Q: The target is a DUF6884 domain-containing protein from Bacillales: MVPLCIIPCGKKKIWDLDPEAGAVYAKDAYQGTLHHKCRKYAEANGCDWTILSARHGFLLPYDIVPENYDTGFHFPKDQIIADAALTQQWQDKNLYATDTLVLLTGKKHEKVLERVLSQPEQYEWQKPLQGCRGIGDILQRLDLLSSTNT

The starting design is a 74-residue minibinder: QGGVLLTPAERRVLEELQERVRAVDAADMPELVEELYEEVERSPEASEEAKEAIKYIVRRQALGIMRAARRAAQ

A model of the two together, with the target as the first chain:
């Protein structure tokens, strides 16, 4: 089974460029540099990927994002997706069908995952961005890790 | 919205394939998925983007079934 990368949304979305886009697939919704570089890492390493969104939960590439939103995990708990919904999505979207989780999100998302997975210890966790000291360091490391053959 | 979402005909194709995936034993799943991919590629009812979406969704479902079968055998 291929690894599953957990990647961030970012603030920049398709509706910032095309307000009339309507509903789109998750693979088309997020336009930010960090999101794009995380996807490039996943593709370069033969991984599946899922977005962890504070509004929609886990989004696979062909899941629908119906409209723009501006929700983050720093919002009040009653304004973000519930832990129980994330646990249900993990099962319903077959996200458990991997041996390896590659964490490309920050500490807040990591804590969410540890809280919502029933047996987080059953996966091999890889944290390629561990030790980075800010967004610039993160982007540079993603470039290095994704460009091994450039 | 129709270019990024499935039409009713495309959704019917997906649902029929999902039913076949649910009915097959995990041991036969790799061969079934290859067969279903070929059927999707030949479908006159699906756009190229819909074909990619259907194949991705079917693959994810198949992975889930094979993983569950692997755990049950432990």
């Amino acid at each position: 089974m291929v690894p599953l990368c957990i990647i961030p949304c970012g603030k920049k979305k398709i509706w910032d460029l095309d307000p009339e886009a309507g509903a789109v697939y998750a693979k088309d919704a997020y336009q930010g540099t960090l999101h794009h570089k995380c996807r490039k890492y996943a593709e370069a390493n033969g991984c599946d990927w899922t977005i962890l969104s504070a509004r929609h939960g886990f989004l696979l590439p062909y899941d629908i994002v119906p409209e723009n939103y501006d929700t983050g995990f720093h919002f009040p708990k009653d304004q973000i997706i519930a832990d129980a919904a994330l646990t249900q999505q993990w099962q319903d979207k077959n996200l458990y069908a991997t041996d390896t989780l590659v964490l490309l999100t920050g500490k807040k998302h990591e804590k969410v995952l540890e809280r919502v997975l029933s047996q987080p210890e059953q996966y091999e966790w890889q944290k390629p961005l561990q030790g980075c000291r800010g967004i610039g360091d993160i982007l540079q490391r993603l470039d290095l890790l994704s460009s091994t053959n450039t | 919205q129709g270019g990024v979402l499935l039409t009713p005909a495309e959704r019917r194709v997906l649902e029929e394939l999902q039913e076949r995936v649910r009915a097959v034993d995990a041991a036969d799943m790799p061969e079934l998925v290859e067969e279903l991919y070929e059927e999707v590629e030949r479908s006159p009812e699906a756009s190229e983007e819909a074909k990619e979406a259907i194949k991705y969704i079917v693959r994810r479902q198949a992975l889930g079934i094979m993983r569950a079968a692997r755990r049950a055998a432990q």

Where do they meet?

A: Mostly along the binder's helix 3, which crosses target loops bearing Tyr25, Lys27, Pro61, Tyr62, Asn94, Tyr96 and Asp99, and reaches Asp48 on a target strand. The binder's N-terminal loop lies by the target's Tyr25 and Ile64. Every structure and binding outcome here is computed, not measured.

Q: Call the best design so far the parent. Does swapping in E52N and R60E compromise its binding?

A: Yes, predicted binding suffers badly, and the mutant cannot be placed reliably. In the parent, Glu52 only grazes target Tyr62, while Arg60 forms a salt bridge with target Asp48 and hydrogen-bonds to the target's Asn94 backbone. Repulsion between Glu60 and Asp48 is plausible, though neither swap is isolated.

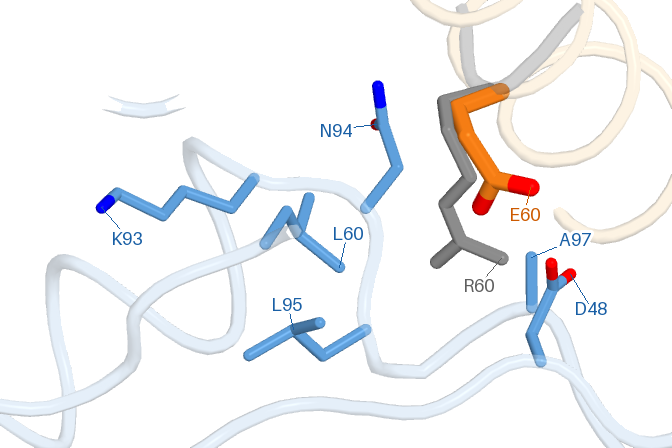
R60E on the parent's pose, with the old side chain gray, the new one orange, and target residues including Asp48 and Asn94 blue. In every panel, a dashed line is a polar contact in that particular model; the text counts only contacts that most of the models share.

Q: Does L63E reduce the binder's hold on the target?

A: Yes, the modelled hold is reduced. Leu63, on helix 3, lightly touches the target's Met1, Asp48 and Ala97. Glutamate puts a negative charge near Asp48, and repulsion probably outweighs the contacts gained by binder Arg60 and Arg67.

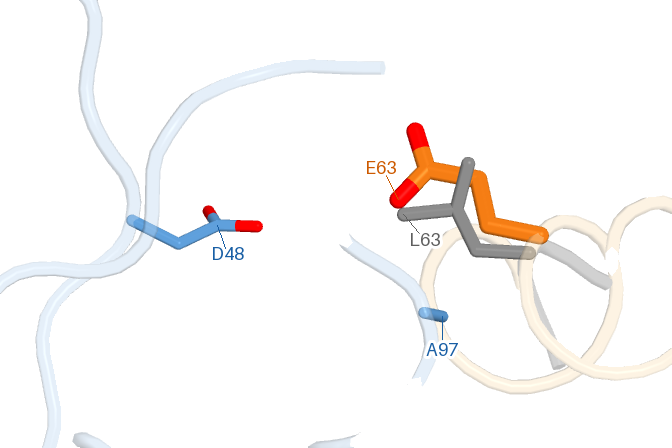
L63E beside target Asp48 and Ala97.

Q: Does binding rise after E31A?

A: Yes, it is predicted to rise, and this mutant becomes the parent. Position 31, on helix 2, has no stable target contact with either side chain. Binder Val4 now rests against target Ile64, but the contacts offer no direct explanation.

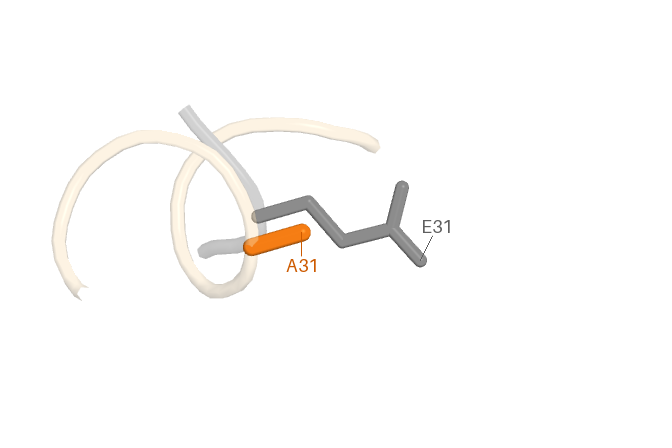
E31A, with no target residue close enough to draw.

Q: Would the E49D mutant bind less well than the parent?

A: Yes, less well, by prediction. Glu49, on helix 3, lies against target Tyr25 and pairs with target Lys27, despite the target's Asp28 nearby. Aspartate keeps the charge but loses both interactions, only brushing target Tyr62. One carbon shorter, it probably lacks the reach.

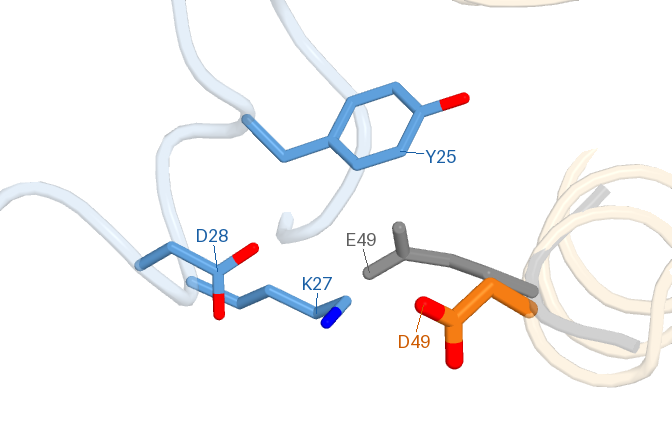
E49D beside target Tyr25, Lys27 and Asp28.

Q: Does L5V compromise binding?

A: Yes, computed binding weakens. Leu5, in the binder's loop, nestles against the target's Ala23, Val24, Tyr25 and Ile64. Valine retains only Ile64, suggesting that this patch needs length as well as hydrophobicity.

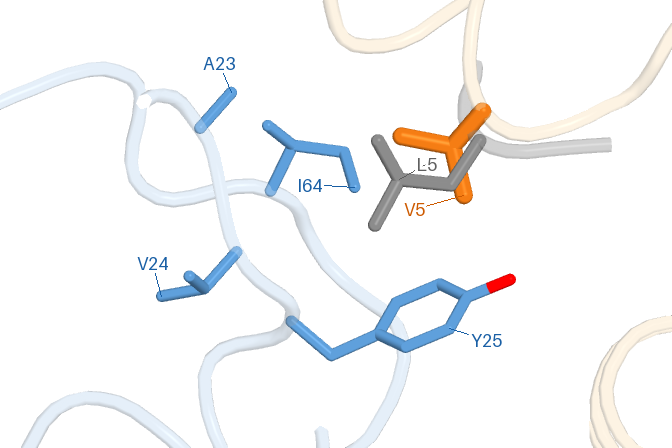
L5V beside target Ala23, Val24, Tyr25 and Ile64.

Q: Do Y37Q and R67A together loosen the hold?

A: No, the predicted hold becomes firmer, and both carry forward. Position 37, on helix 2, makes no lasting target contact either way. On helix 3, Ala67 gives up arginine's salt bridge to target Asp99 but still packs against the target's Met1, Tyr96 and Ala97. Binder Arg60 gains a hydrogen bond to the target's Lys93 backbone and Arg70 meets target Met1, while Arg71 releases target Gln122. Either swap could be responsible.

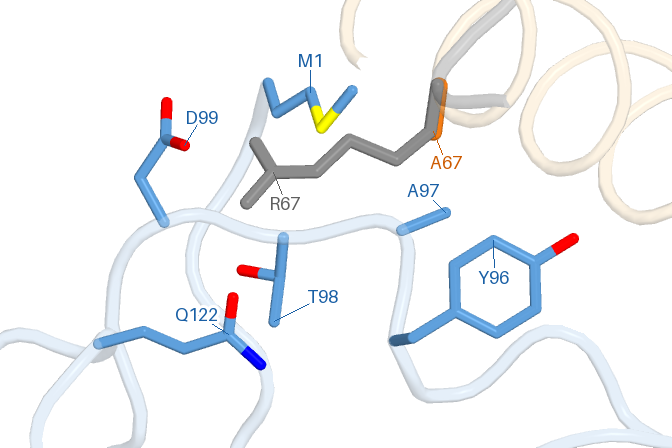
R67A beside target Met1, Tyr96, Ala97 and Asp99.

Q: Tell me whether binding rises after L5G with R60T.

A: No, it falls in the prediction. Gly5 trades leucine's packing for a backbone hydrogen bond to target Tyr25, with binder Val4 taking up some of that patch. Thr60 loses the bridge to target Asp48 and the bonds to the target's Lys93 and Asn94 backbones. Both losses may matter.

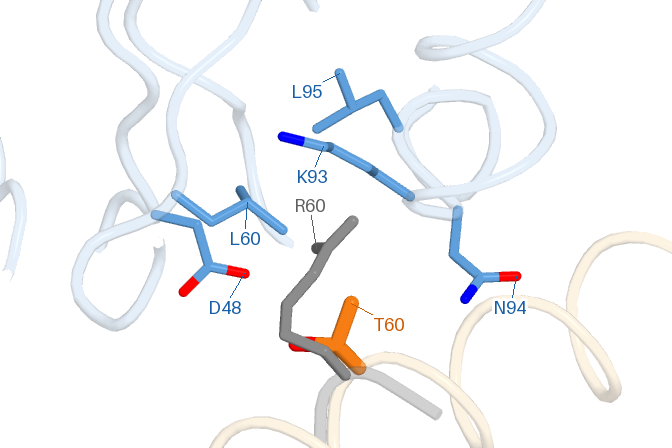
R60T beside target Asp48, Lys93 and Asn94.

Q: Would a mutant with Y56V and G64E bind less well?

A: Yes, far less well by prediction, with no dependable binding arrangement. On the parent's helix 3, Tyr56 covers the target's Pro61 and Tyr62, and the Gly64 backbone hydrogen-bonds to target Tyr96. Valine removes the ring, and glutamate may crowd a close approach, but their effects cannot be separated.

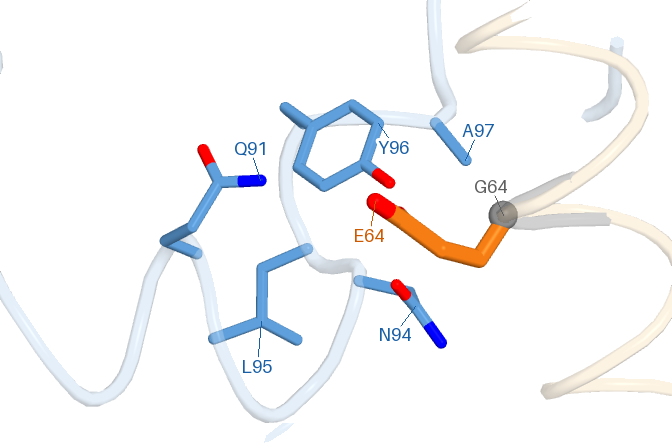
G64E on the parent's pose, beside target Asn94, Leu95 and Tyr96.

Q: Do L6F and E49K compromise binding?

A: Yes, they are expected to. Loop position 6 only skims target Tyr25 before and after. Lys49 keeps its Tyr25 packing and switches salt-bridge partner from target Lys27 to Asp28. A positive charge near Lys27 may offset that new pairing, though Phe6 could also contribute.

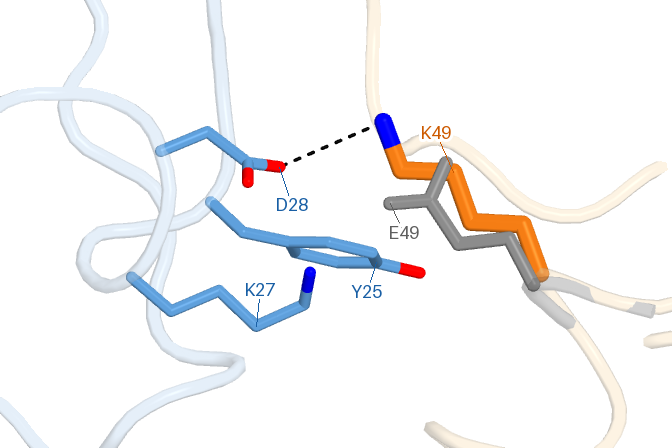
E49K beside target Tyr25, Lys27 and Asp28.

Q: Do R60A and R71H reduce the hold?

A: Yes, the modelled hold is greatly reduced. Ala60 cannot make arginine's salt bridge or hydrogen bonds, and binder Gly64 and Ala67 lose their contacts with target Tyr96. Arg71, late in helix 3, only grazes Tyr96 in this parent, and histidine finds no steady partner. Position 60 seems the likelier cause.

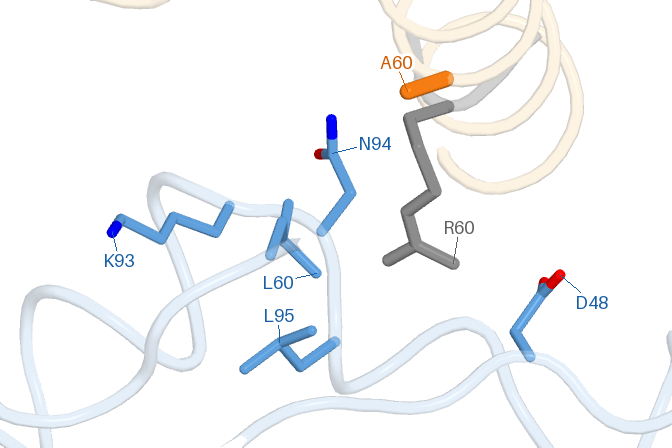
R60A beside target Asp48, Lys93 and Asn94.

Q: Does binding rise with Y56D and R71A?

A: No, predicted binding falls sharply, and no reliable complex emerges. Arg71 has little contact to lose, whereas Tyr56 lies on the target's Pro61 and Tyr62. A small acid probably suits those rings poorly, especially with target Asp48 nearby.

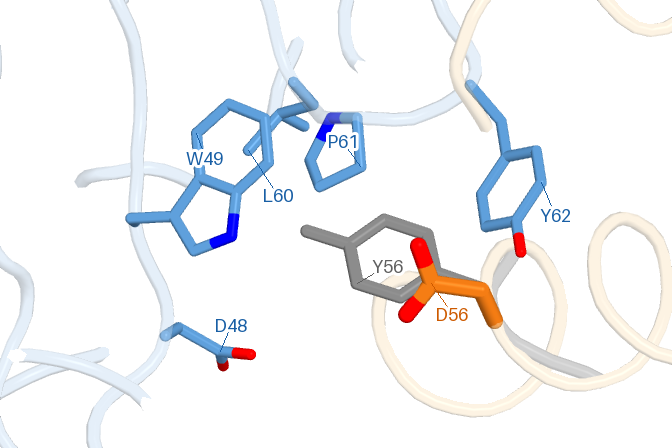
Y56D on the parent's pose, beside target Asp48, Pro61 and Tyr62.

Q: Would A53R with R70I bind less well?

A: Yes, much less well in the model. Both sit on helix 3. Ala53 fits against target Tyr62; arginine keeps that contact and also engages target Tyr25, but binder Leu5 loses its packing as Val4 moves in. Ile70 drops arginine's contacts with the target's Met1 and Asp99. Bulk at 53 may displace the loop, though that swap is not isolated.

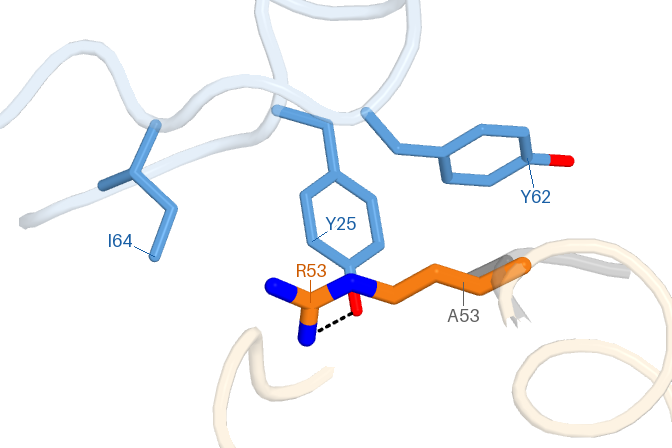
A53R beside target Tyr25, Tyr62 and Ile64.

Q: Do E49I and R60K compromise binding?

A: Yes, computed binding is weaker, despite new contacts elsewhere on helix 3. Ile49 keeps target Tyr25 but cannot pair with target Lys27. Lys60 still bridges to the target's Asp48 and lies against its Leu60 and Asn94, yet loses the backbone hydrogen bonds. Charge alone may not replace arginine's broad hydrogen-bonding group, but the loss at 49 could also explain this.

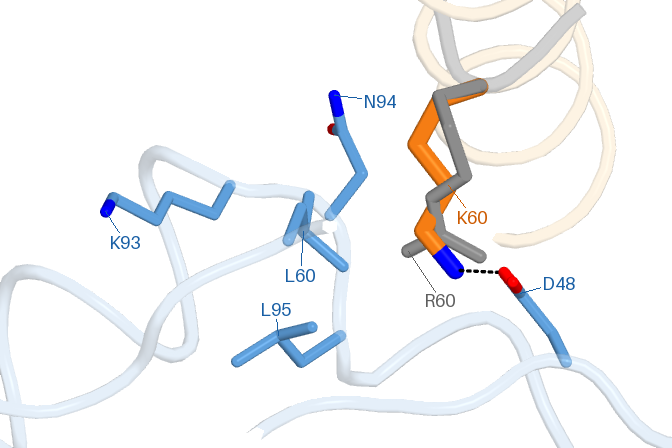
R60K beside target Asp48, Leu60 and Asn94.

Q: Do G2N and R70Q weaken the hold?

A: No, the predicted hold is about the same, and the parent stays. Loop position 2 touches the target only lightly either way. Gln70 loses the packing against target Met1 and the bridge to target Asp99, which suggests that these contribute little.

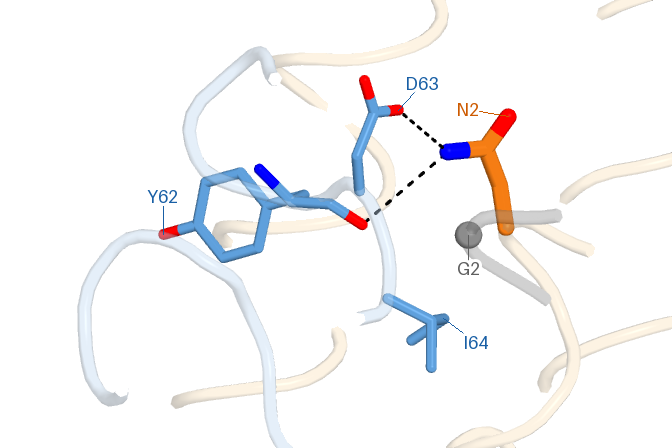
G2N beside target Tyr62, Asp63 and Ile64.

Q: Tell me whether binding rises after A67G.

A: No, it stays roughly flat in the model, so alanine remains. Without the methyl group, packing against the target's Met1, Tyr96 and Ala97 fades to a light touch, apparently at little cost.

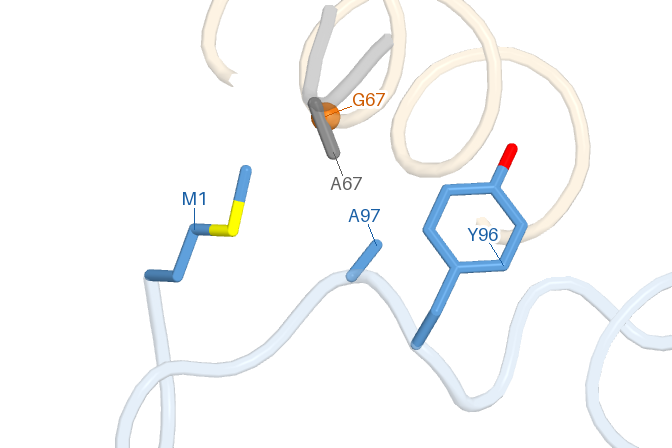
A67G beside target Met1, Tyr96 and Ala97.

Q: Would G2Q with Y56F bind less well than the parent?

A: No, it is predicted to bind better, and becomes the parent. Gln2 only brushes target Asp63. Phe56 keeps the target's Pro61 and Tyr62 and adds its Leu60, while binder Arg60 loses the bond to target Lys93. Dropping the hydroxyl may suit this hydrophobic patch, though a contribution from Gln2 cannot be excluded.

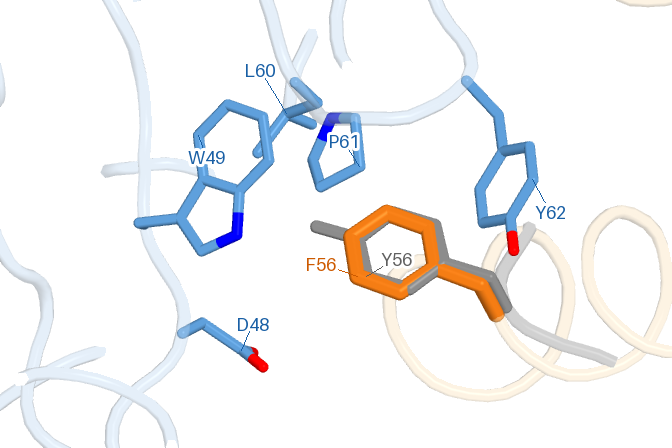
Y56F beside target Leu60, Pro61 and Tyr62.

Q: Does R71K compromise binding?

A: No, predicted binding roughly matches the parent, which is kept. In this parent, Arg71 leans on target Tyr96 and hydrogen-bonds to its backbone and to target Gln122. Lysine merely grazes target Gln119, so those contacts appear dispensable.

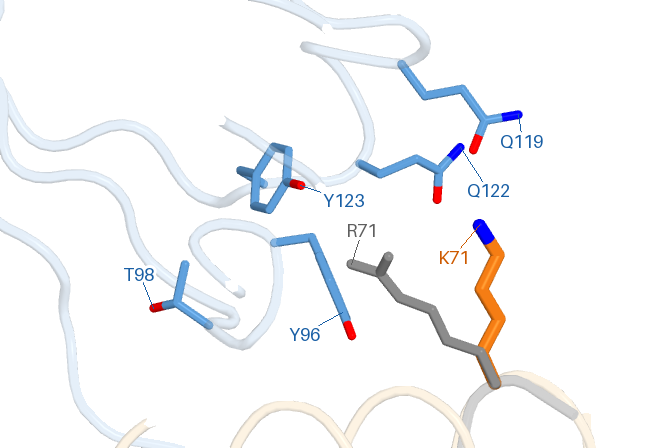
R71K beside target Tyr96, Gln119 and Gln122.

Q: Do L5T and L63F reduce the hold?

A: Yes, the computed hold is reduced. The smaller, polar Thr5 loses the target's Val24, Tyr25 and Ile64. Phe63 packs against the target's Met1 and Val2, where leucine makes little contact, and binder Val4 picks up target Ala23 and Tyr25. These gains may fail to repay the loss of Leu5, or the larger ring may carry its own cost.

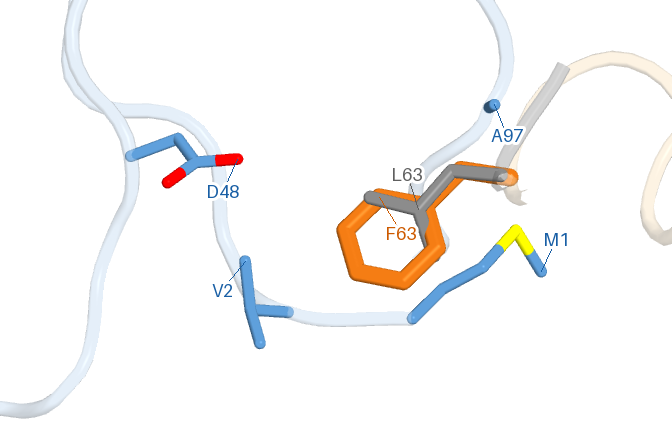
L63F beside target Met1, Val2, Asp48 and Ala97.

Q: Does binding rise after L5R with E49D?

A: No, it is predicted to fall. Arg5 only skims the target's Ala23 and Tyr25 in place of leucine's packing, and Asp49 loses the target's Tyr25 and Lys27. E49D alone is unfavorable in an earlier parent, so arginine's share is uncertain.

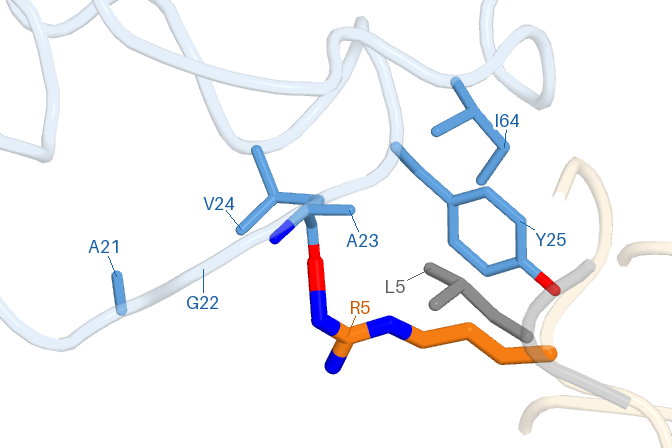
L5R beside target Ala23, Val24, Tyr25 and Ile64.

Q: Which design is best overall?

A: The one carrying G2Q, E31A, Y37Q, Y56F and R67A: QQGVLLTPAERRVLEELQERVRAVDAADMPALVEELQEEVERSPEASEEAKEAIKFIVRRQALGIMAAARRAAQ

It is predicted to bind far better than the start, with a confidently modelled interface.

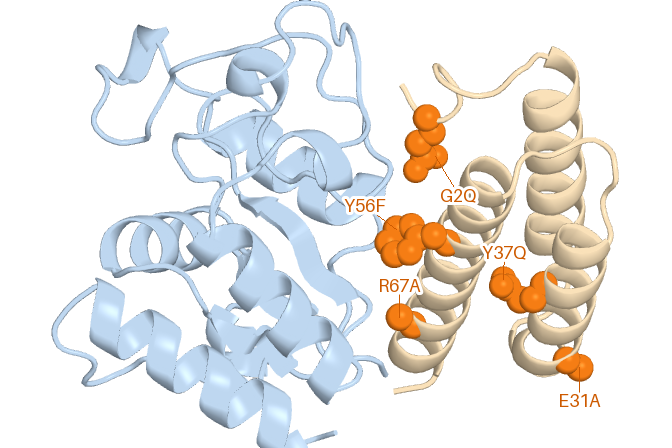
The final complex, with the target pale blue, the binder pale orange, and side chains that differ from the start as orange spheres.

Q: What does this target want from a binder?

A: The predictions favor an interface built on binder positions 5, 49, 56 and 60. Leucine at 5 spans the target's Val24, Tyr25 and Ile64. Glutamate at 49 has the length and charge for target Tyr25 and Lys27. An aromatic ring at 56, phenylalanine in the best design, covers the target's Leu60, Pro61 and Tyr62. Arginine at 60 links target Asp48 with the target's Asn94 backbone. The evidence for 56 and 60 comes from paired swaps, as does the apparent preference for small residues at 53 and 64.

The predictions disfavor shortening the side chains at binder positions 5 and 49, or placing acids near target Asp48 from positions 56, 60 or 63. Binder positions 67, 70 and 71 are more forgiving, and salt bridges to target Asp99 appear optional.